The target is Endonuclease I, a DNA-cutting enzyme. The site combines strands and helices with loops rich in lysine and arginine, and its partner here is a helical minibinder of 87 residues.

Target sequence: MRTRKKNQAEAYRSKFEKRIASALSGAGVSFSYEDMRLKYTRVCHYTPDFILGNGVVLEVKGFWKPSDRTKHLMVRRDNPALDIRFVFQRAKNTLSKKSKTTYGDWCDKHGFLWCEREIPISWLQ

Starting binder: LSAAEIRFIIAILDIILEIIYDYLMENFNNEEEMSEQADMYAYQYGYEYLYDPYAGYSEEERRLMEDLMRLEKRLMILSMYLVFQLQ

Predicted complex (target, then binder):
């Protein structure tokens, strides 16, 4: 199976990089090209829609993009005391046109409390 | 406003919100349930593994989508306020 990586001579992104690779090879210098992935960390910040006086955070969602869903998983992981609950316009909306998973199903799977349109009075107390 | 008038406004807002949602889903369709896994992988190994939810869209299309999502949220908040007034 062919990988996404190509041999170093054929897979360079530019003529300049190819010339450098050729010079290194001609000088007998061992090297690799785009053959490693190194992680680095960025700090990102989340601003809740509403923070209730009792500490409950409400997130109001209509169209819910995948990156937003991933964001909320990371926010909860990094802020485990945070009580985030979702308020959906339509909880039966699916994650995509091809998905059978609803927004409500996703929340149930991931342990988030949610409601549809009307905020339960028990959340406000 | 009367309760009947409030209910009418809520009904109109529901129609508008449905139209906005349908447009966003049709034009900003993310078929990748895998985005959650990709984002967790990118978190672990760096940002370069994040998929771009806007891939294949011009800056103008991205701006339109962001504007529609902001409008959607504002209309939802108005609808929620009006629903609360009926209680």
């Amino acid at each position: 199976m062919r990988t996404r990586k190509k041999n170093q001579a054929e897979a360079y992104r530019s003529k300049f990089e190819k010339r450098i690779a050729s010079a290194l090879s001609g000088a007998g210098v061992s090297f690799s090209y785009e053959d490693m992935r190194l992680k680095y960390t960025r700090v990102c910040h989340y601003t809740p829609d509403f923070i209730l006086g009792n500490g409950v955070v409400l997130e109001v969602k209509g169209f819910w993009k995948p990156s937003d869903r991933t964001k909320h998983l990371m926010v909860r992981r990094d802020n485990p005391a945070l009580d985030i609950r979702f308020v959906f316009q339509r909880a039966k909306n699916t994650l995509s046109k091809k998905s059978k998973t609803t927004y409500g199903d996703w929340c149930d799977k991931h342990g988030f409390l949610w409601c549809e349109r009307e905020i339960p009075i028990s959340w406000l107390q | 406003l009367s309760a009947a008038e409030i209910r009418f406004i809520i009904a109109i807002l529901d129609i508008i919100l449905e139209i906005i949602y349908d447009y966003l889903m049709e034009n900003f369709n993310n078929e990748e349930e895998m985005s959650e896994q990709a984002d967790m992988y990118a978190y672990q190994y760096g940002y370069e593994y994040l998929y771009d939810p806007y891939a294949g869209y011009s800056e103008e299309e991205r701006r339109l989508m962001e504007d529609l999502m902001r409008l959607e949220k504002r209309l939802m908040i108005l609808s929620m306020y009006l629903v609360f007034q009926l209680q």

All structures and outcomes here are computed predictions about the interface, not measurements. Each variant adds one binder mutation to the reference, meaning the best design so far.

## E31Y

Binder E31 sits in a loop against target K98. True or false: with E31Y, predicted binding falls below that of the reference?

Prediction: False; it binds about as well. The tyrosine rests on target P66 instead, probably an even trade. The starting design remains the reference.

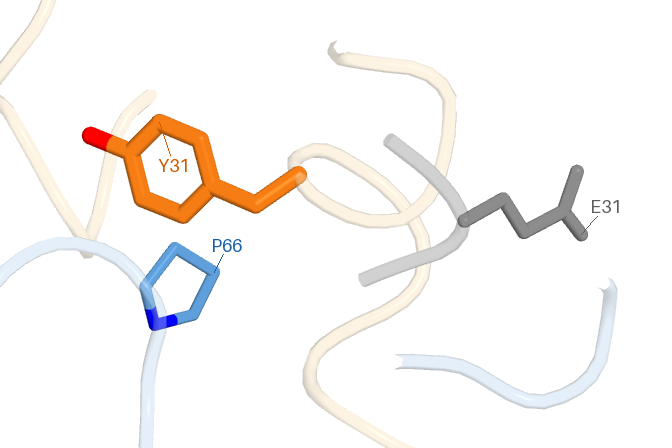
E31Y near target P66, with the old side chain gray, the new one orange and target residues blue. Here and below, any dashes link polar atoms that lie close in one sampled model; the text follows the consensus of the predictions, so the two can differ.

## M76D

In helix 4, binder M76 lies against target V60, K61, G62 and Q89. Suppose we are deciding whether to order M76D. Should we expect better or worse binding?

Prediction: Far worse. The binder can no longer be placed on the target with confidence. Aspartate likely loses methionine's nonpolar packing and puts a charge where water is scarce.

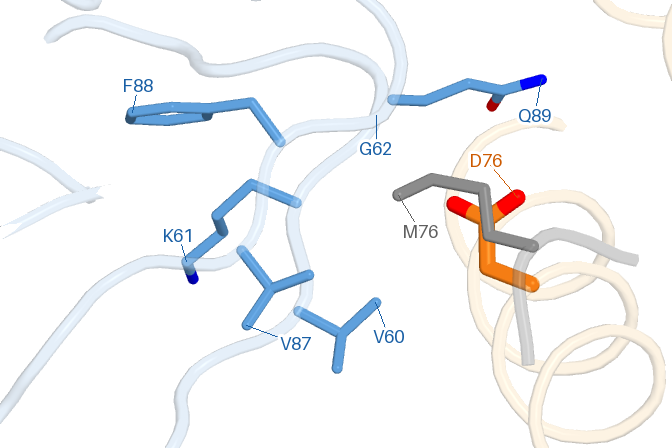
M76D with target V60, K61, G62 and Q89.

## M25Y

Binder M25, in helix 1, touches target F63, S96 and K97. If M25Y were the only difference from the reference, would predicted binding stay the same?

Prediction: Yes, roughly. Tyrosine keeps target S96 and K97, leaves F63 and hydrogen-bonds to T94, while helix 2 contacts also shift. The gains may simply offset the losses.

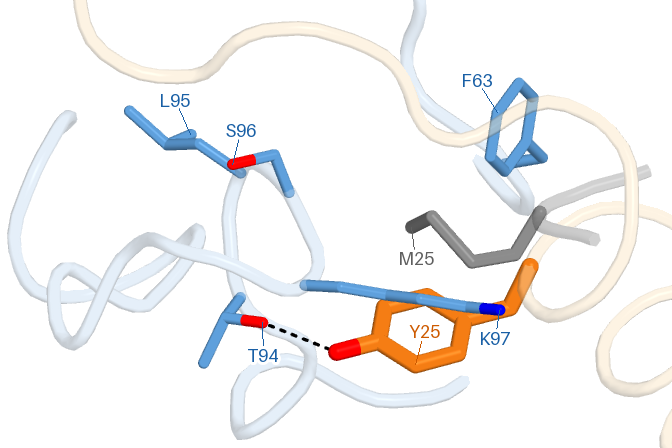
M25Y with target F63, T94, S96 and K97.

## D14P

Binder D14, in helix 1, hydrogen-bonds to target Q89 and forms a salt bridge with R117. True or false: D14P weakens predicted binding?

Prediction: True, by a wide margin, and no reliable bound arrangement emerges. Proline cannot replace those polar contacts, and it lacks the backbone NH that a helix uses. Either could be responsible.

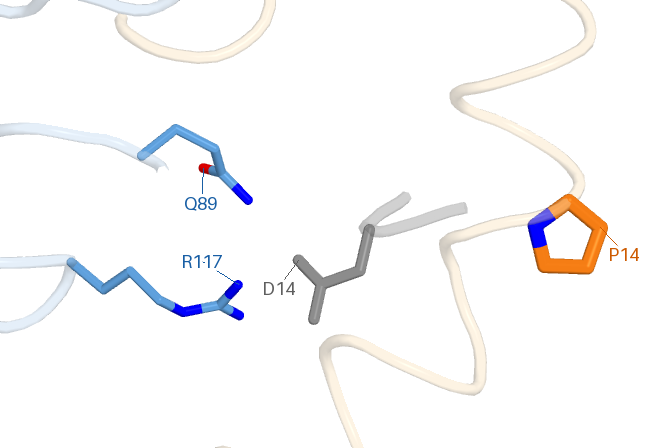
D14P laid onto the reference pose, beside target Q89 and R117.

## N30S

Binder N30 is a loop residue with no lasting hold on the target. Before ordering N30S, would you expect better or worse binding?

Prediction: Neither; it is about the same. Serine also finds no stable partner, so exchanging these small polar side chains probably matters little to the interface.

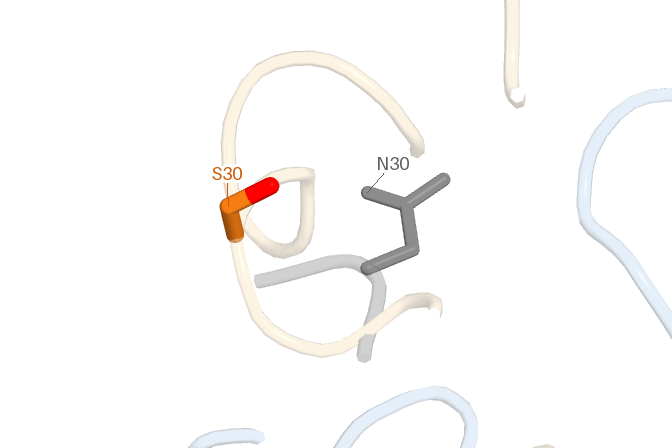
N30S, with no target residue near enough to show.

## E36D

In helix 2, binder E36 only grazes target W106 and H110. With E36D as the sole change, would modelled binding hold steady?

Prediction: Yes, it would. Aspartate forms a salt bridge with target K109 and a hydrogen bond to H110. Such polar contacts compete with water, which may explain why they bring no clear benefit.

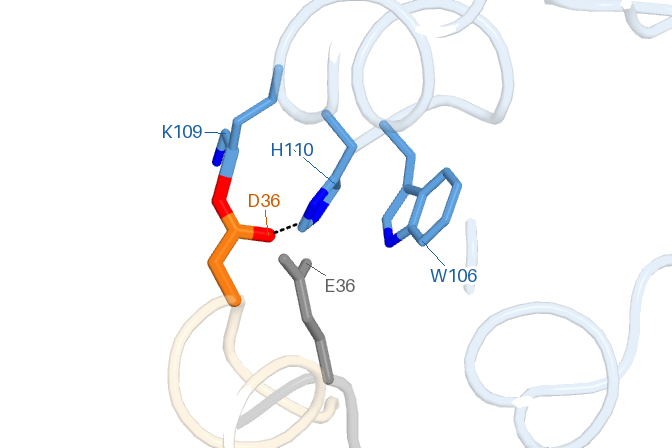
E36D with target W106, K109 and H110.

## Y45E

Binder Y45, also in helix 2, brushes target K39. True or false: Y45E is expected to bind less well than the reference?

Prediction: False; it binds about equally well. Glutamate has no persistent target contact, though others appear, including a salt bridge from binder D39 to target R69. Position 45 seems peripheral.

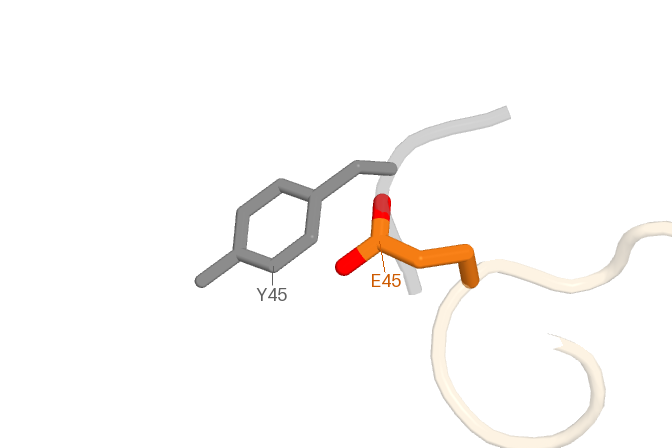
Y45E, with no target residue close enough to draw.

## K73A

Binder K73, in helix 4, forms a salt bridge with target D49 but also lies near the positive target K61. If we ordered K73A, should we expect better or worse binding?

Prediction: Much worse, and the binder's placement becomes uncertain. Lysine's reach and its pairing with target D49 apparently outweigh any repulsion from K61.

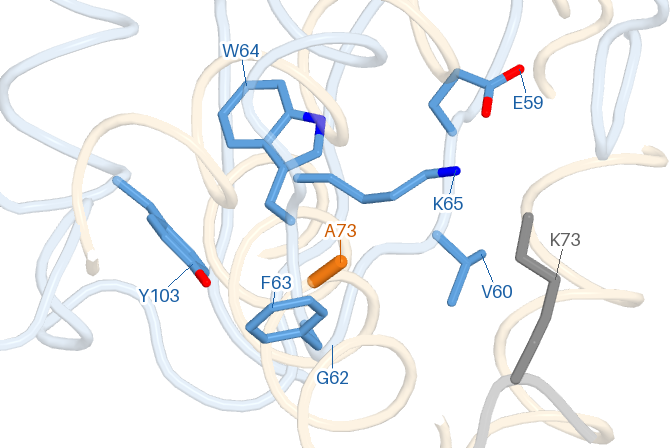
K73A laid onto the reference pose, near target E59, V60, F63 and K65.

## Y43E

From helix 2, binder Y43 leans on target M74 and R77, hydrogen-bonding to the latter. Would Y43E alone leave predicted binding unchanged?

Prediction: Yes, essentially. Glutamate touches target L73 instead of pairing with R77. The ring and its contacts appear dispensable.

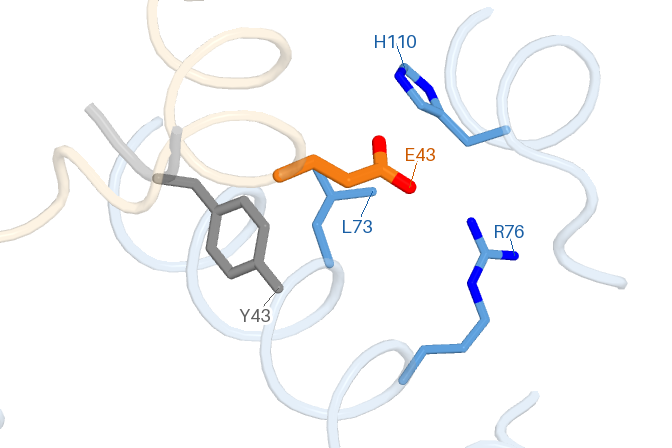
Y43E with target L73, R76 and H110.

## N30P

Return to binder N30, the loop residue without a regular target partner. True or false: N30P lowers predicted binding?

Prediction: False; it binds better. Proline settles against target P66 and S96, although binder Y43 stops packing against target R77. Unlike serine, proline offers a nonpolar ring and restricts the backbone, which may hold the loop in a useful shape. N30P enters the reference.

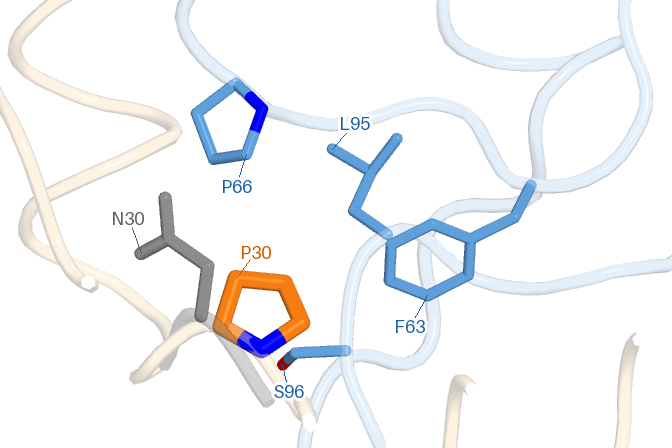
N30P with target F63, P66, L95 and S96.

## Y21N

Binder Y21, in helix 1, rests against target F63 and N93. We are weighing an order for Y21N. Is its predicted binding better or worse?

Prediction: Better. Asparagine lies against target Q89 and R90 and hydrogen-bonds to R90 and N93. A compact amide seems to suit this polar patch better than a bulky ring, though contacts shift elsewhere too. Y21N joins N30P in the reference.

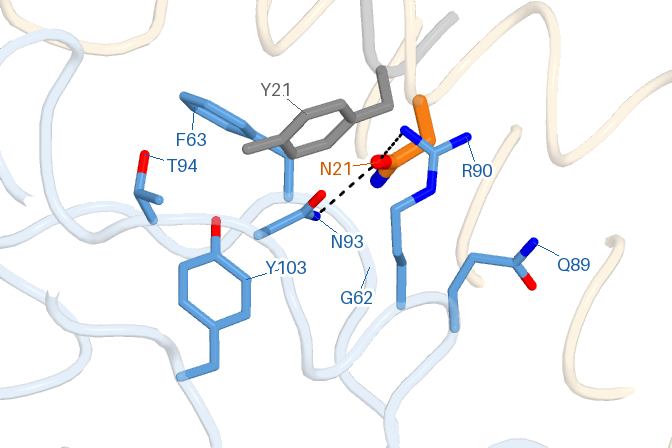
Y21N with target F63, Q89, R90 and N93.

## E33R

Binder loop residue E33 now touches target L95 and S99, with a hydrogen bond to S99 and a backbone hydrogen bond to S96. If only E33R were added, would predicted binding stay level?

Prediction: No, it would fall sharply. Arginine finds no lasting contact, and binder N29 and P30 lose hydrogen bonds to target T94 and K97. A long, positive side chain probably fits poorly beside this lysine-rich target loop.

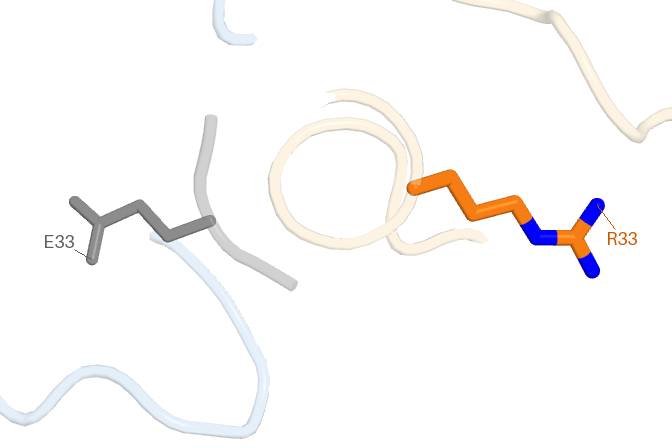
E33R, with no target residue within drawing range.

## Y43S

In the current reference, binder Y43 of helix 2 contacts target L73, M74 and R77. True or false: Y43S reduces modelled binding?

Prediction: False; it binds about as well. Serine keeps only target L73, while binder D39 picks up target L73, W106 and H110. Neighbouring residues may make up for the missing ring.

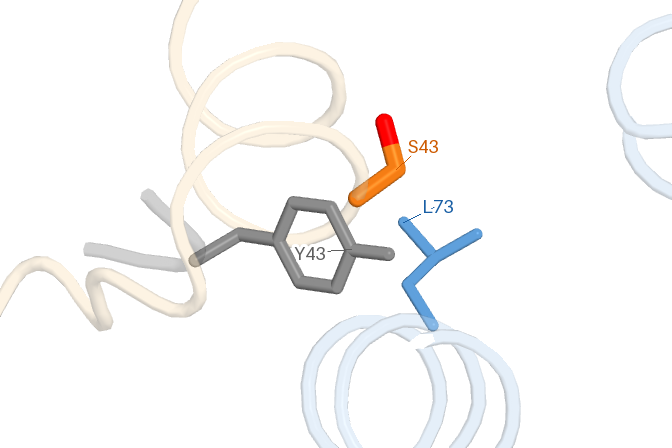
Y43S beside target L73.

## D39M

Binder D39, in helix 2, now makes only glancing contact with target T70. Were you to order D39M, would you expect better or worse binding?

Prediction: Better. Methionine meets target P66, binder M40 reaches target T70, and binder E36 hydrogen-bonds to target W106 and H110. Meanwhile, binder Y43 leaves target L73 and R77. A nonpolar side chain plausibly suits the proline surface and reseats the helix. D39M is carried forward.

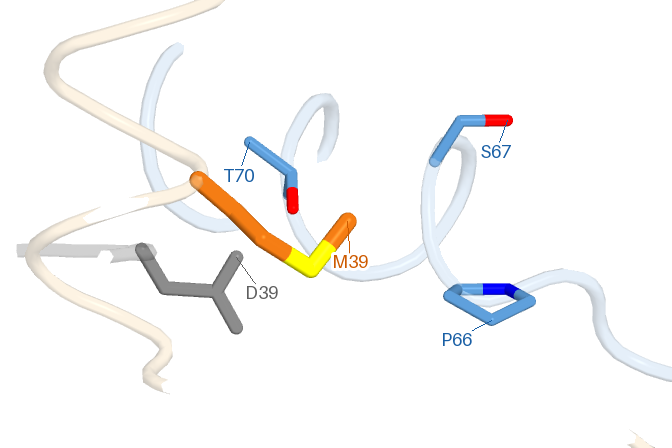
D39M with target P66, S67 and T70.

## L17M

Binder L17, in helix 1, sits against target Q89. With L17M as the only difference, would computed binding remain the same?

Prediction: Yes, about the same. Methionine keeps that contact and likely does the same job. Elsewhere, binder F84 gains target L124, while binder E18 loses its salt bridge with target R90.

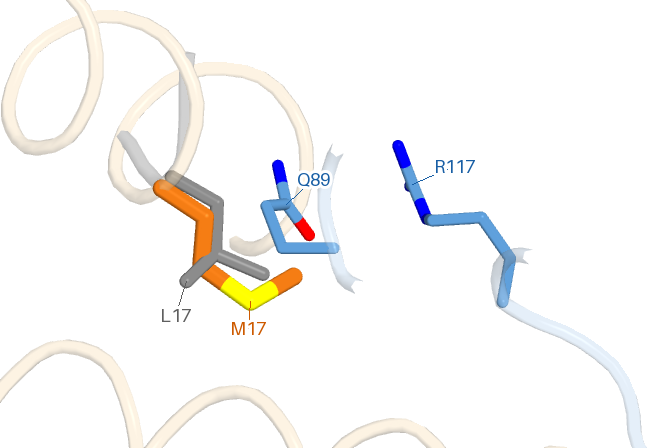
L17M with target Q89 and R117.

## N29A

Binder loop residue N29 hydrogen-bonds to target T94 and touches S96 and K97. True or false: N29A is predicted to bind less well?

Prediction: False; binding is comparable. Alanine retains only target K97. The contacts do not explain why losing the hydrogen bonds costs so little.

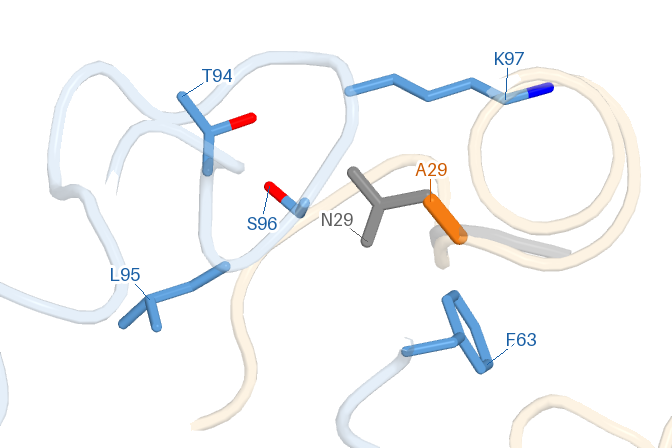
N29A with target T94, S96 and K97.

## Y43V

With D39M in place, binder Y43 in helix 2 rests on target T70 and M74. Considering Y43V for an order, should we expect better or worse binding?

Prediction: Neither; it is much the same. Valine touches target L73 and M74 and makes a backbone hydrogen bond to R77, while binder M39 moves from target P66 to L73. Again, the helix seems able to redistribute its contacts.

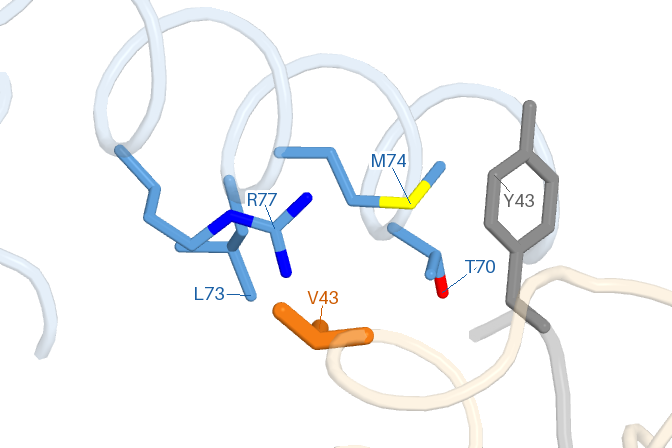
Y43V with target T70, L73, M74 and R77.

## E72S

Binder E72, in helix 4, touches target G62 and hydrogen-bonds to the backbone of F63. Would predicted binding stay the same with E72S alone?

Prediction: Yes, approximately. Serine hydrogen-bonds to target Q89 instead. Binder D14 regains its salt bridge with target R117, and binder N21 loses its hydrogen bond to target R90. These exchanges probably balance.

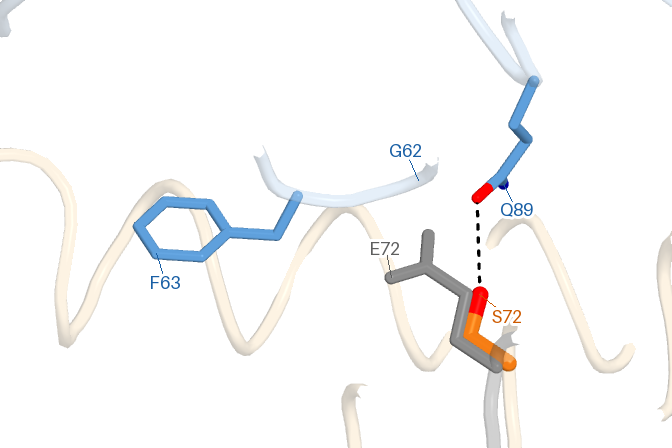
E72S with target G62, F63 and Q89.

## What the target favors

The best design carries Y21N, N30P and D39M, and is predicted to bind far better than the start.

Final binder: LSAAEIRFIIAILDIILEIINDYLMENFNPEEEMSEQAMMYAYQYGYEYLYDPYAGYSEEERRLMEDLMRLEKRLMILSMYLVFQLQ

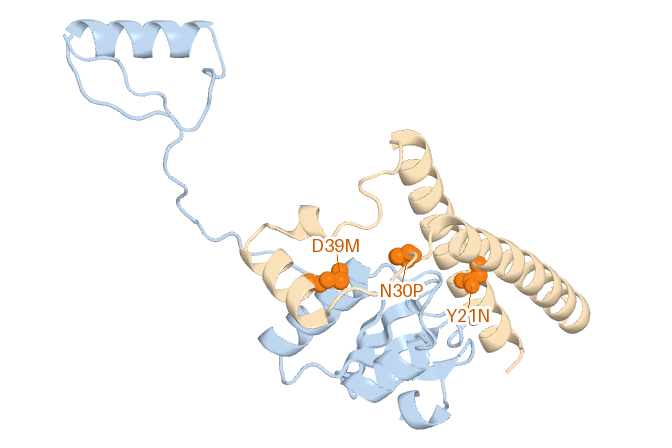
The final complex, with the target pale blue, the binder pale orange and the mutated side chains as orange spheres.

Along helix 4, the predictions favor nonpolar packing against the target's strands around V60, supplied by binder M76, I77 and M80, together with a lysine at binder position 73 to pair with target D49. Binder L24, M25, F28 and M69 cover target F63, while a small amide at binder position 21 suits target R90 and N93.

Near target P66, the predictions favor proline at binder position 30 and methionine at 39. Acidic binder residues E31, E32 and E33 line the target loop from L95 to S99. Binder position 43 accepts very different side chains, and the substitutions tried at 17, 25, 29, 31, 36, 45 and 72 make little predicted difference.

The binder changes to avoid, each with a large predicted cost, are aspartate in the packed position 76, proline within helix 1 at 14, alanine in place of K73, and arginine in place of E33.